Mutating a minibinder against ribosomal protein mL49

The target is large ribosomal subunit protein mL49 from Gigasporaceae, possibly a single domain of it.

Target sequence: MQKGSRLTTLASPVIKYVQYPYYINRTSNKSLPVYIDLKNGRTRILTILRRIEGDIQALRDDIKKDLFPKDHSTHSKVTINHTNNNVVIKGDYCFVLKKWLMDKGF

Starting binder sequence: SPNYVRFEFEIGGIKFAFPFRKKDVKKKKRLVDEFLEKAKAKGISEKDRKIILEAFEKFLEELKKQQ

Backbone model:
């Protein structure tokens, strides 16, 4: 009984390339630029994403769609600081955001 | 955006994505080094890395032609 043999042994890689709306630069020491900022005597935690190039609104929208969908309490708490061009998330999401960035290849 | 590209592939059951800036194509050696480092970190075999590198370098040459 043979099944699937023609699909597995000679497969070339499936390769795609897509124009993309944004990019995140790692720091000079190769770290993802995600930081925790403590406010109001350390009772308010912010997660800050820096070093963003391109369409920051598209990046914010992707973060909301993938990590904080409409039924998530943080959905409305993903904002853009237009003075410094950072994405700001209320809460401690540094690990979650770094993993999300790594999964996207950043 | 016309400024940024995402090179995606799946090989040996491993999915991999490599975002980069089109302007970095002129820094080919650095870009290729980063590509290979991330592919190795993802667990892609040396054999498979040679295959995808050839495809990636061909794509970089196509991008250079658009300059």

The structures and binding outcomes here are all predictions, with no measurements behind them.

The first mutant changes the starting binder, our initial baseline, by Tyr4 to Pro, Glu10 to Ala and Ala55 to Gly. On the first strand, Tyr4 lies against target Tyr20, Pro21, Tyr22, Tyr23, Glu53 and Gly54, and Glu10 pairs its backbone with target Val14. Helical Ala55 grazes target Ile15. The mutant is predicted to bind far worse. Pro4 keeps only the tyrosine contacts and Ala10 lets go, so the strand probably loosens at both ends.

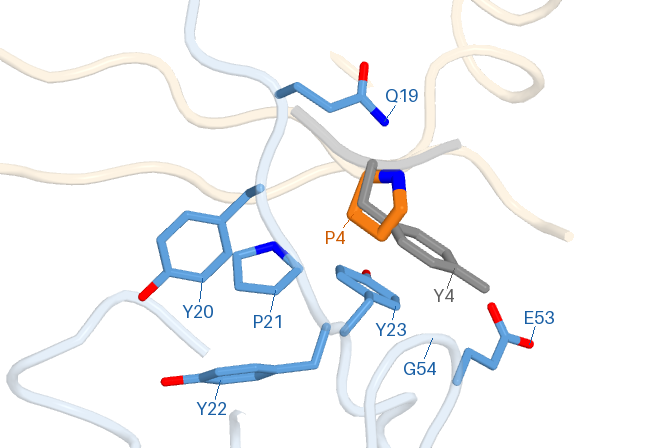
Tyr4 to Pro near target Tyr20, Tyr22, Tyr23 and Glu53, with the old side chain gray, the new one orange and target residues blue. Throughout, dashed lines are the polar contacts of just the one model drawn; only those that persist from model to model count as bonds in the text.

Next come Glu8 to Gln, Lys38 to Tyr and Ala55 to Arg. Glu8 pairs its backbone with target Lys16, while Lys38, on the second helix, hydrogen-bonds to the backbone of target Gly105 near the like-charged target Arg26. The predicted effect is strongly negative. No reliable bound arrangement emerges, leaving the cause open.

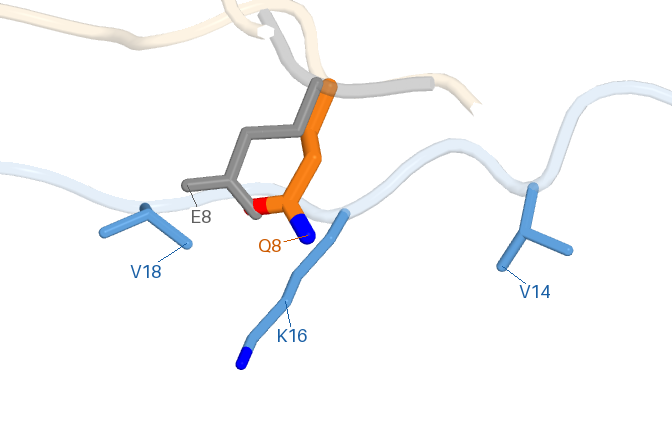
Glu8 to Gln beside target Val14, Lys16 and Val18.

Tyr4 to Asn, on its own, replaces the binder ring that spans target Tyr20 through Tyr23 and reaches Glu53 and Gly54. It is computed to be highly unfavorable. Asn4 keeps the backbone bond to target Tyr20 but rests only on Tyr20 and Tyr22. Strand pairing alone seems insufficient here without a broad side chain to cover the patch.

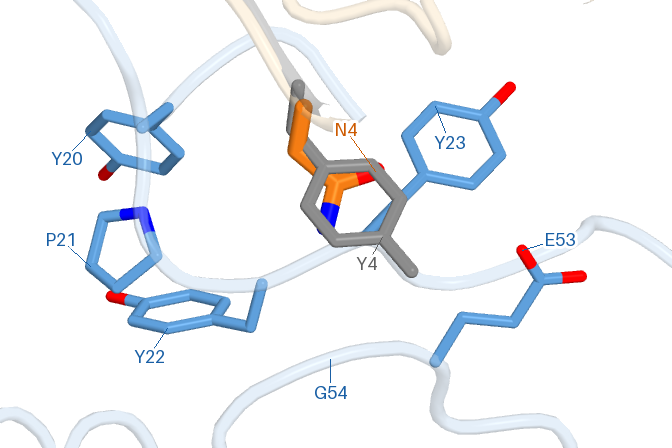
Tyr4 to Asn among target Tyr20, Pro21, Tyr22 and Tyr23.

Another mutant combines Phe7 to Leu, Lys38 to Leu and Ala55 to Met. Phe7 sits against target Ile15 and Tyr17, Lys38 bonds to target Gly105, and Ala55 brushes target Ile15. It comes out behind in the prediction. Leu7 keeps both partners and Met55 settles against target Pro13 and Ile15, but Leu38 touches Gly105 without bonding. That lost bond may outweigh the added nonpolar contact.

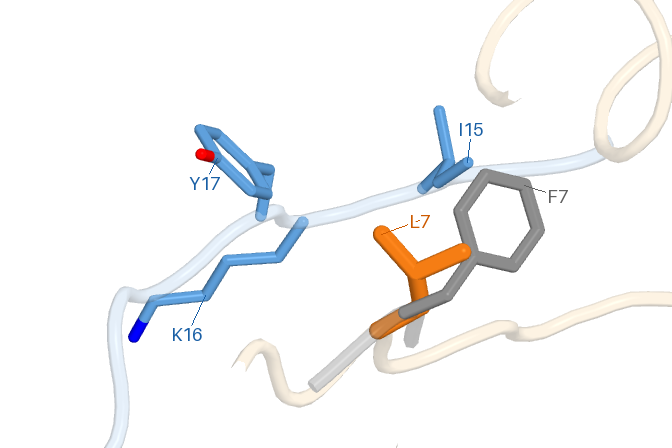
Phe7 to Leu beside target Ile15 and Tyr17.

Glu8 to Leu, Ala17 to Val and Lys38 to Thr alter the binder residues that pair with target Lys16, skim target Lys104 and Gly105, and bond to Gly105, respectively. Predicted binding is much worse. Leu8 stays paired and Val17 leans on Gly105, while Thr38 has no lasting contact. Threonine may be too short, though the mutations cannot be judged separately.

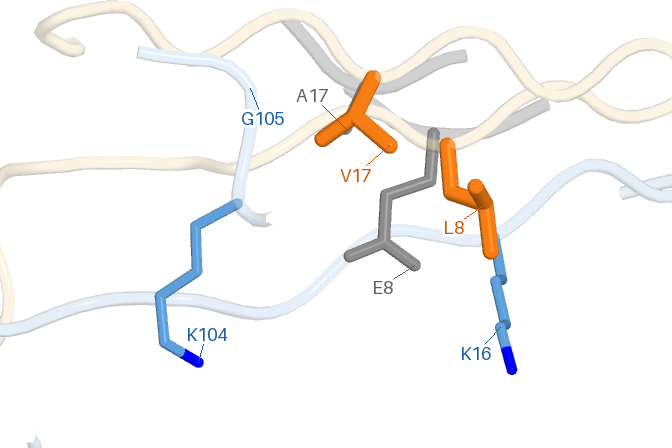
Glu8 to Leu and Ala17 to Val near target Lys16, Lys104 and Gly105.

Now take Phe7 to Gln, Pro19 to Arg and Ala55 to Ile. Phe7 and Ala55 both face target Ile15, and Pro19, on the second strand, nestles against target Tyr23, Gly105 and Phe106. The mutant falls far behind in the prediction, with its placement uncertain. Putting polar Gln7 on a nonpolar surface, or bulky Arg19 in proline's place, could be responsible.

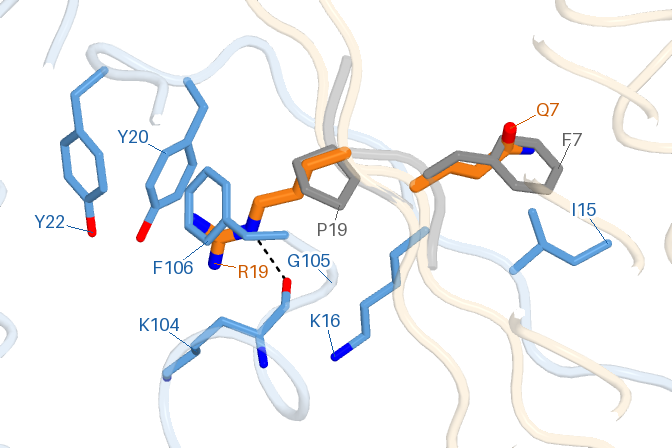
Pro19 to Arg and Phe7 to Gln near target Ile15, Gly105 and Phe106.

Arg21 to Phe changes a second-strand residue that lies along target Tyr23, hydrogen-bonds to target Asn25 and forms a salt bridge with target Glu53. The predicted effect is sharply negative, and the binder no longer docks convincingly. Phenylalanine offers neither a charge nor a hydrogen-bond donor, which suggests that this site needs arginine's polar end.

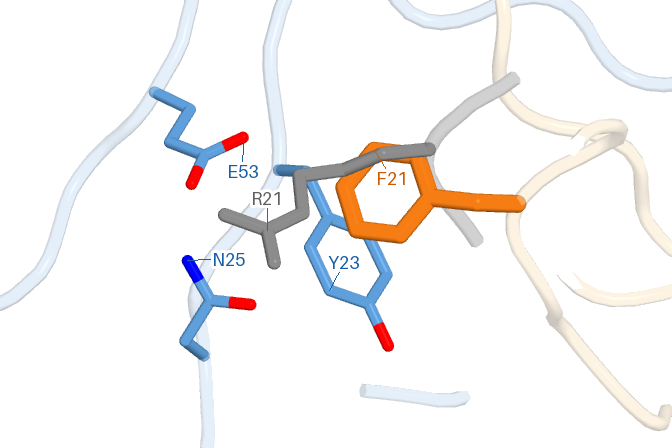
Arg21 to Phe beside target Tyr23, Asn25 and Glu53.

Arg6 to Gln acts on the first strand, where Arg6 pairs with target Val18, touches target Tyr20 and Lys104, and bonds to the Lys104 backbone. Predicted binding is essentially unchanged, and the baseline stays. Gln6 retains all but the packing against Lys104, so the positive charge appears dispensable.

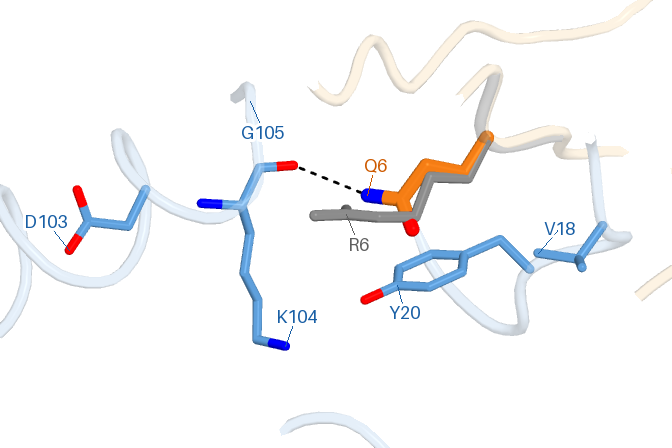
Arg6 to Gln near target Val18, Tyr20 and Lys104.

Pro2 to Asn and Arg21 to Ser pair a loop residue that just reaches target Gln19 with the arginine that engages target Asn25 and Glu53. The mutant is predicted to bind much worse, and no trustworthy complex forms. Short, uncharged Ser21 is the likelier cause, given the result with phenylalanine.

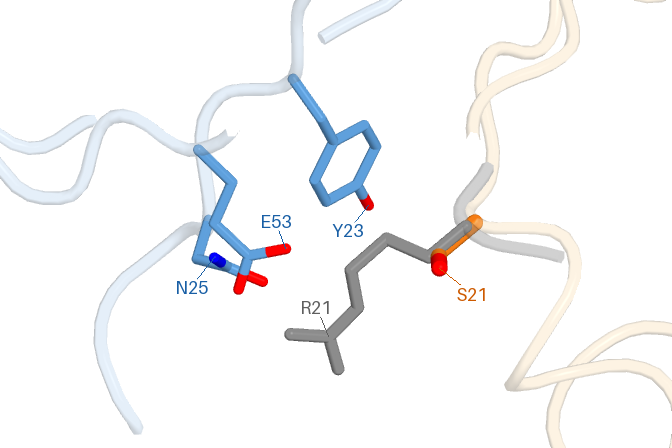
Arg21 to Ser near target Tyr23, Asn25 and Glu53.

Glu10 to Val and Lys38 to Trp replace the binder's partners for the backbones of target Val14 and Gly105. The pair is computed to be very unfavorable. The binding position becomes uncertain, so contacts cannot show which mutation is responsible.

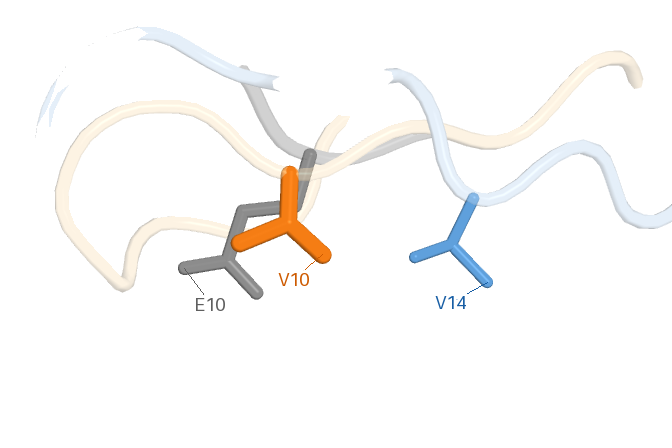
Glu10 to Val beside target Val14.

Lys38 to Gln, alone, removes the positive charge near target Arg26 and shortens the side chain that bonds to target Gly105. It comes out far behind in the prediction, without a dependable docking position. Relieving repulsion might seem helpful, but lysine's reach and charge may suit the nearby end of the target chain. Its loss could also have contributed to the earlier results.

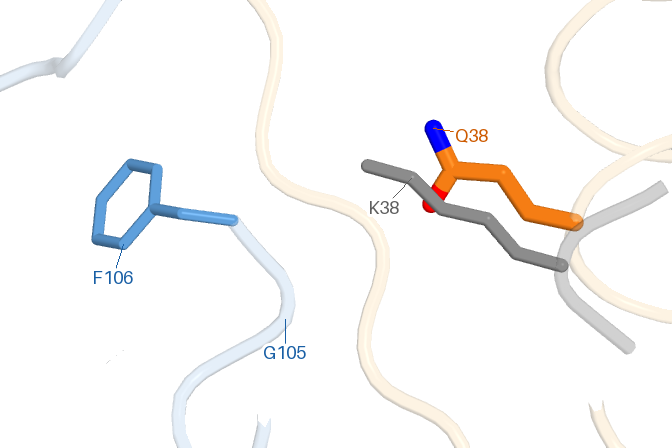
Lys38 to Gln near target Gly105 and Phe106.

Arg6 to Leu puts a nonpolar side chain where arginine touches target Tyr20 and bonds to target Lys104. The mutant is predicted to bind better and becomes the baseline. Leu6 gives up Lys104, stays paired with target Val18 and fits against both Val18 and Tyr20, while binder Glu8 gains a salt bridge to target Lys16. Since glutamine made no real difference, the benefit probably comes from nonpolar packing more than from removing the charge.

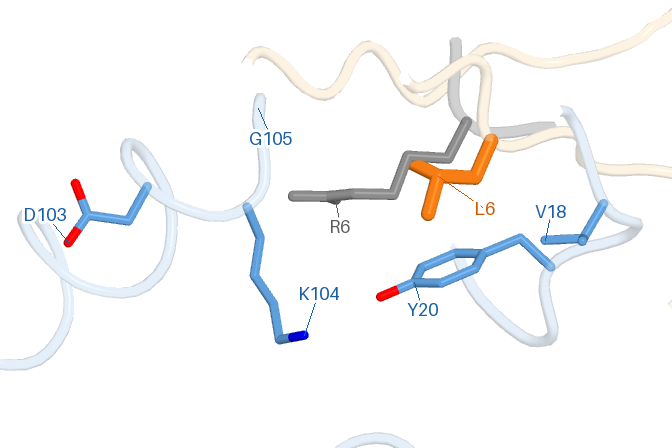
Arg6 to Leu beside target Val18, Tyr20 and Lys104.

On this baseline come Phe7 to Leu and Glu34 to Asp. Phe7 contacts target Ile15 and Tyr17, and Glu34, on the second helix, has no regular partner. The predicted effect is positive, and both mutations carry forward. Leu7 touches only Tyr17, Asp34 stays clear, and binder Phe9 meets target Pro13. The Glu8 salt bridge and the binder's Glu10 backbone bond disappear, so the contacts do not readily explain the gain. Leu7 also appeared in a losing mutant, a reminder that its context matters.

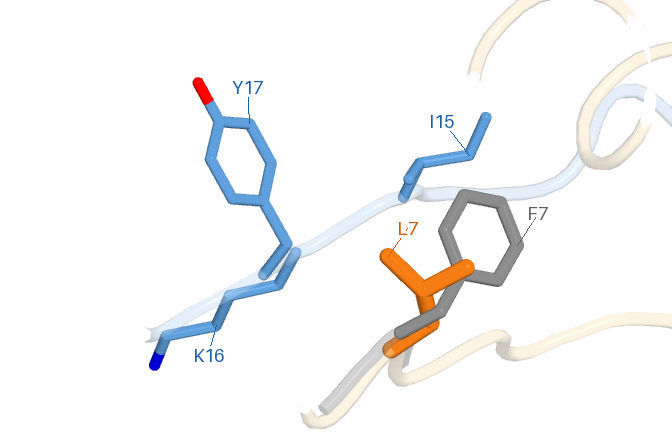
Phe7 to Leu next to target Ile15, Lys16 and Tyr17.

Pro2 to Asn, Phe9 to Met and Pro19 to Asn follow. Pro2 grazes target Gln19, Phe9 rests on target Pro13, and Pro19 on target Tyr23, Gly105 and Phe106. The combination is computed to be favorable and becomes the baseline. Asn2 remains peripheral and Met9 contacts target Ile15. Asn19 fits against target Tyr20, Tyr23 and Phe106, bonds to the Lys104 backbone and pairs its own backbone with Gly105. Binder Lys38 loses its Gly105 bond but now lies against target Arg26. Proline lacks a backbone NH, so the new bonds at position 19 plausibly help, though no mutant isolates them.

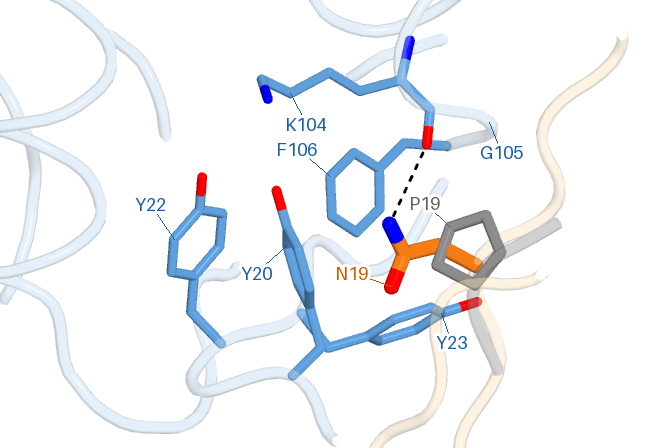
Pro19 to Asn among target Tyr20, Tyr23, Lys104, Gly105 and Phe106.

Ser1 to Asp and Ile52 to Lys introduce charges where the binder's tip skims target Gln19 through Pro21 and its third helix rests on target Pro13. The mutant is predicted to bind far worse. The binder shifts: Asp1 is free, Lys52 meets target Leu10, binder Glu8 pairs with target Val14, and binder Tyr4 leaves target Tyr20. The strand appears to slip out of register, perhaps because lysine suits the nonpolar Pro13 site poorly.

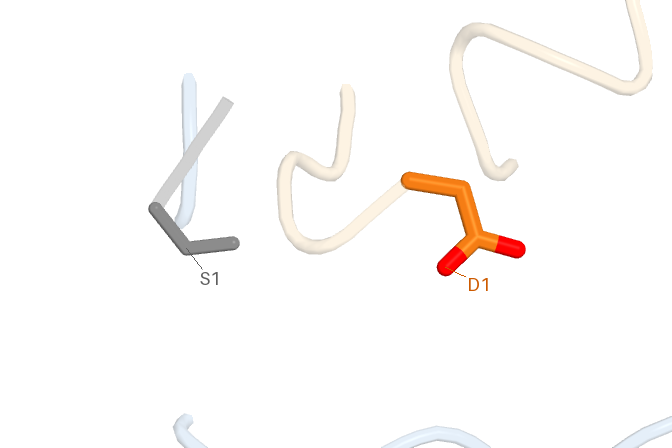
Ser1 to Asp, with the old binder overlaid on the new pose and no target residue near enough to draw.

Val5 to Thr, Leu6 to Tyr and Leu7 to Phe alter consecutive strand residues. Val5 and Leu7 touch target Tyr17, and Leu6 pairs with target Val18. The predicted effect is strongly negative. Tyr6 still touches target Val18 and Tyr20 but loses the pairing, Thr5 and Phe7 leave Tyr17, and binder Tyr4 separates from Tyr20. The larger rings may together push the strands apart.

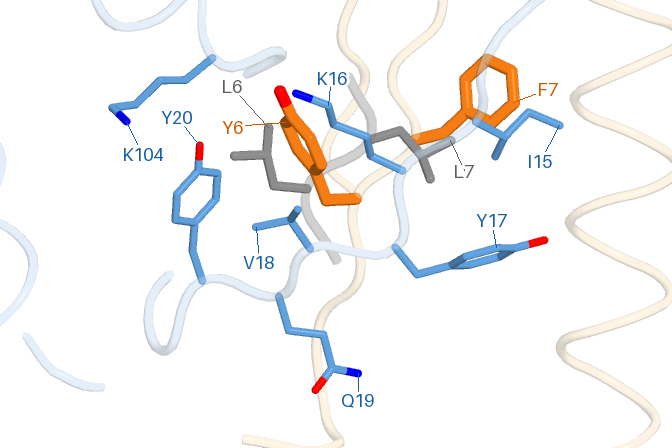
Leu6 to Tyr and Leu7 to Phe along target Ile15 through Tyr20.

Tyr4 to Ala and Glu37 to Arg remove the ring covering target Tyr20 through Tyr23, now also hydrogen-bonded to target Glu53, and reverse a helical charge that pairs with target Lys30. The mutant comes out behind in the prediction. Ala4 keeps its backbone bond but touches only Tyr20 and Tyr23, and Arg37 puts a positive charge beside Lys30. Reduced coverage and repulsion probably both contribute.

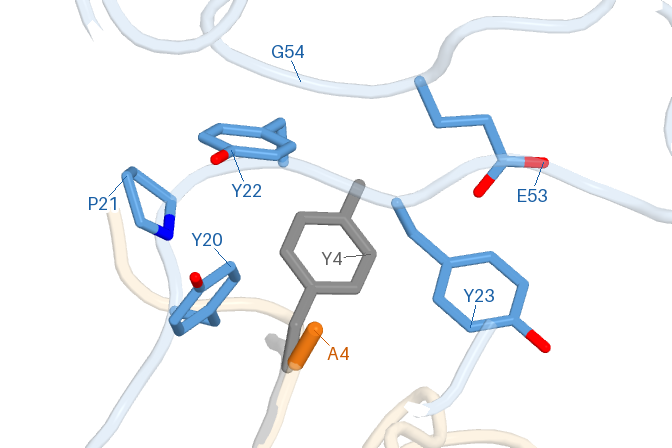
Tyr4 to Ala near target Tyr20, Tyr23 and Glu53.

Val5 to Ser, Leu7 to Met and Arg21 to Ser replace binder residues resting on target Tyr17, along with the partner of target Asn25 and Glu53. They are computed to be highly unfavorable. Met7 reaches target Ile15 and Tyr17, but Ser5 leaves Tyr17 and Ser21 only grazes target Tyr23. The missing arginine again looks costly.

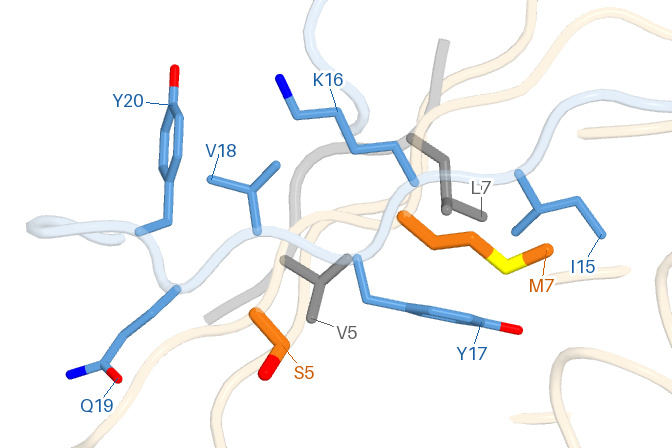
Leu7 to Met and Val5 to Ser near target Ile15, Tyr17 and Val18.

Asn2 to Pro and Arg21 to Pro change the residue brushing target Gln19 and the one engaging target Tyr23, Asn25 and Glu53. The mutant is predicted to bind worse. Pro2 gains contact with target Gln19 and Tyr20, while Pro21 keeps only Tyr23, and binder Asn19 loses its bond to target Lys104. The added packing apparently cannot replace the polar bonds.

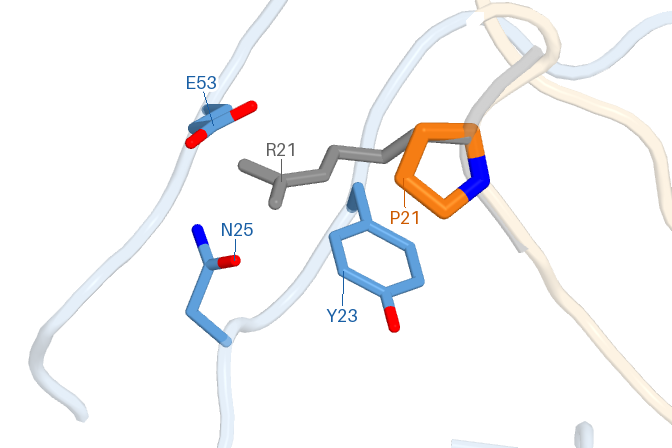
Arg21 to Pro beside target Tyr23, Asn25 and Glu53.

The best design carries Pro2 to Asn, Arg6 to Leu, Phe7 to Leu, Phe9 to Met, Pro19 to Asn and Glu34 to Asp. It is predicted to bind far better than the starting binder, with a confidently modelled interface.

Final binder sequence: SNNYVLLEMEIGGIKFAFNFRKKDVKKKKRLVDDFLEKAKAKGISEKDRKIILEAFEKFLEELKKQQ

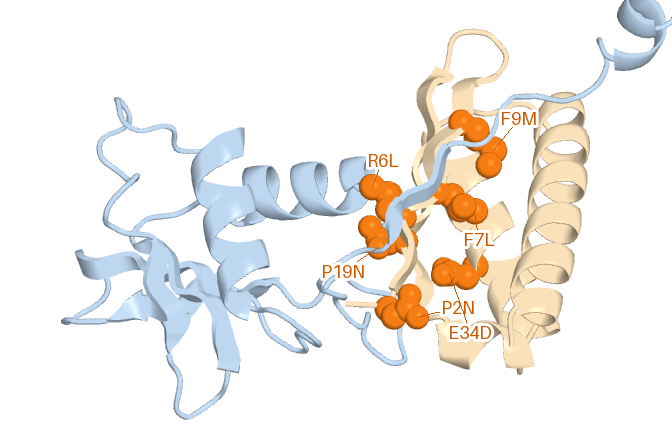
The final complex, with the target pale blue, the binder pale orange and side chains that differ from the start as orange spheres.

Against this target, the predictions favor a strand whose backbone at binder positions 4, 6 and 8 pairs with target Tyr20, Val18 and Lys16. Position 4 does best with tyrosine covering the target's tyrosine-rich loop, and position 6 with leucine against target Val18 and Tyr20. Nonpolar side chains at binder positions 5, 7 and 9, joined by Ile51, Ile52, Ala55 and Phe59, cover target Pro13, Ile15 and Tyr17.

The predictions also favor precise polar partners: binder Arg21 for target Asn25 and Glu53, and Lys38 near the target's terminal Phe106. With less direct evidence, they support binder Asn19 for the backbone of target Lys104 and Gly105, and Glu37 opposite target Lys30. They weigh against shrinking Tyr4 or replacing Arg21 or Lys38 and, more tentatively, against crowding the paired strand or placing charged side chains on the nonpolar patch around target Pro13 and Ile15.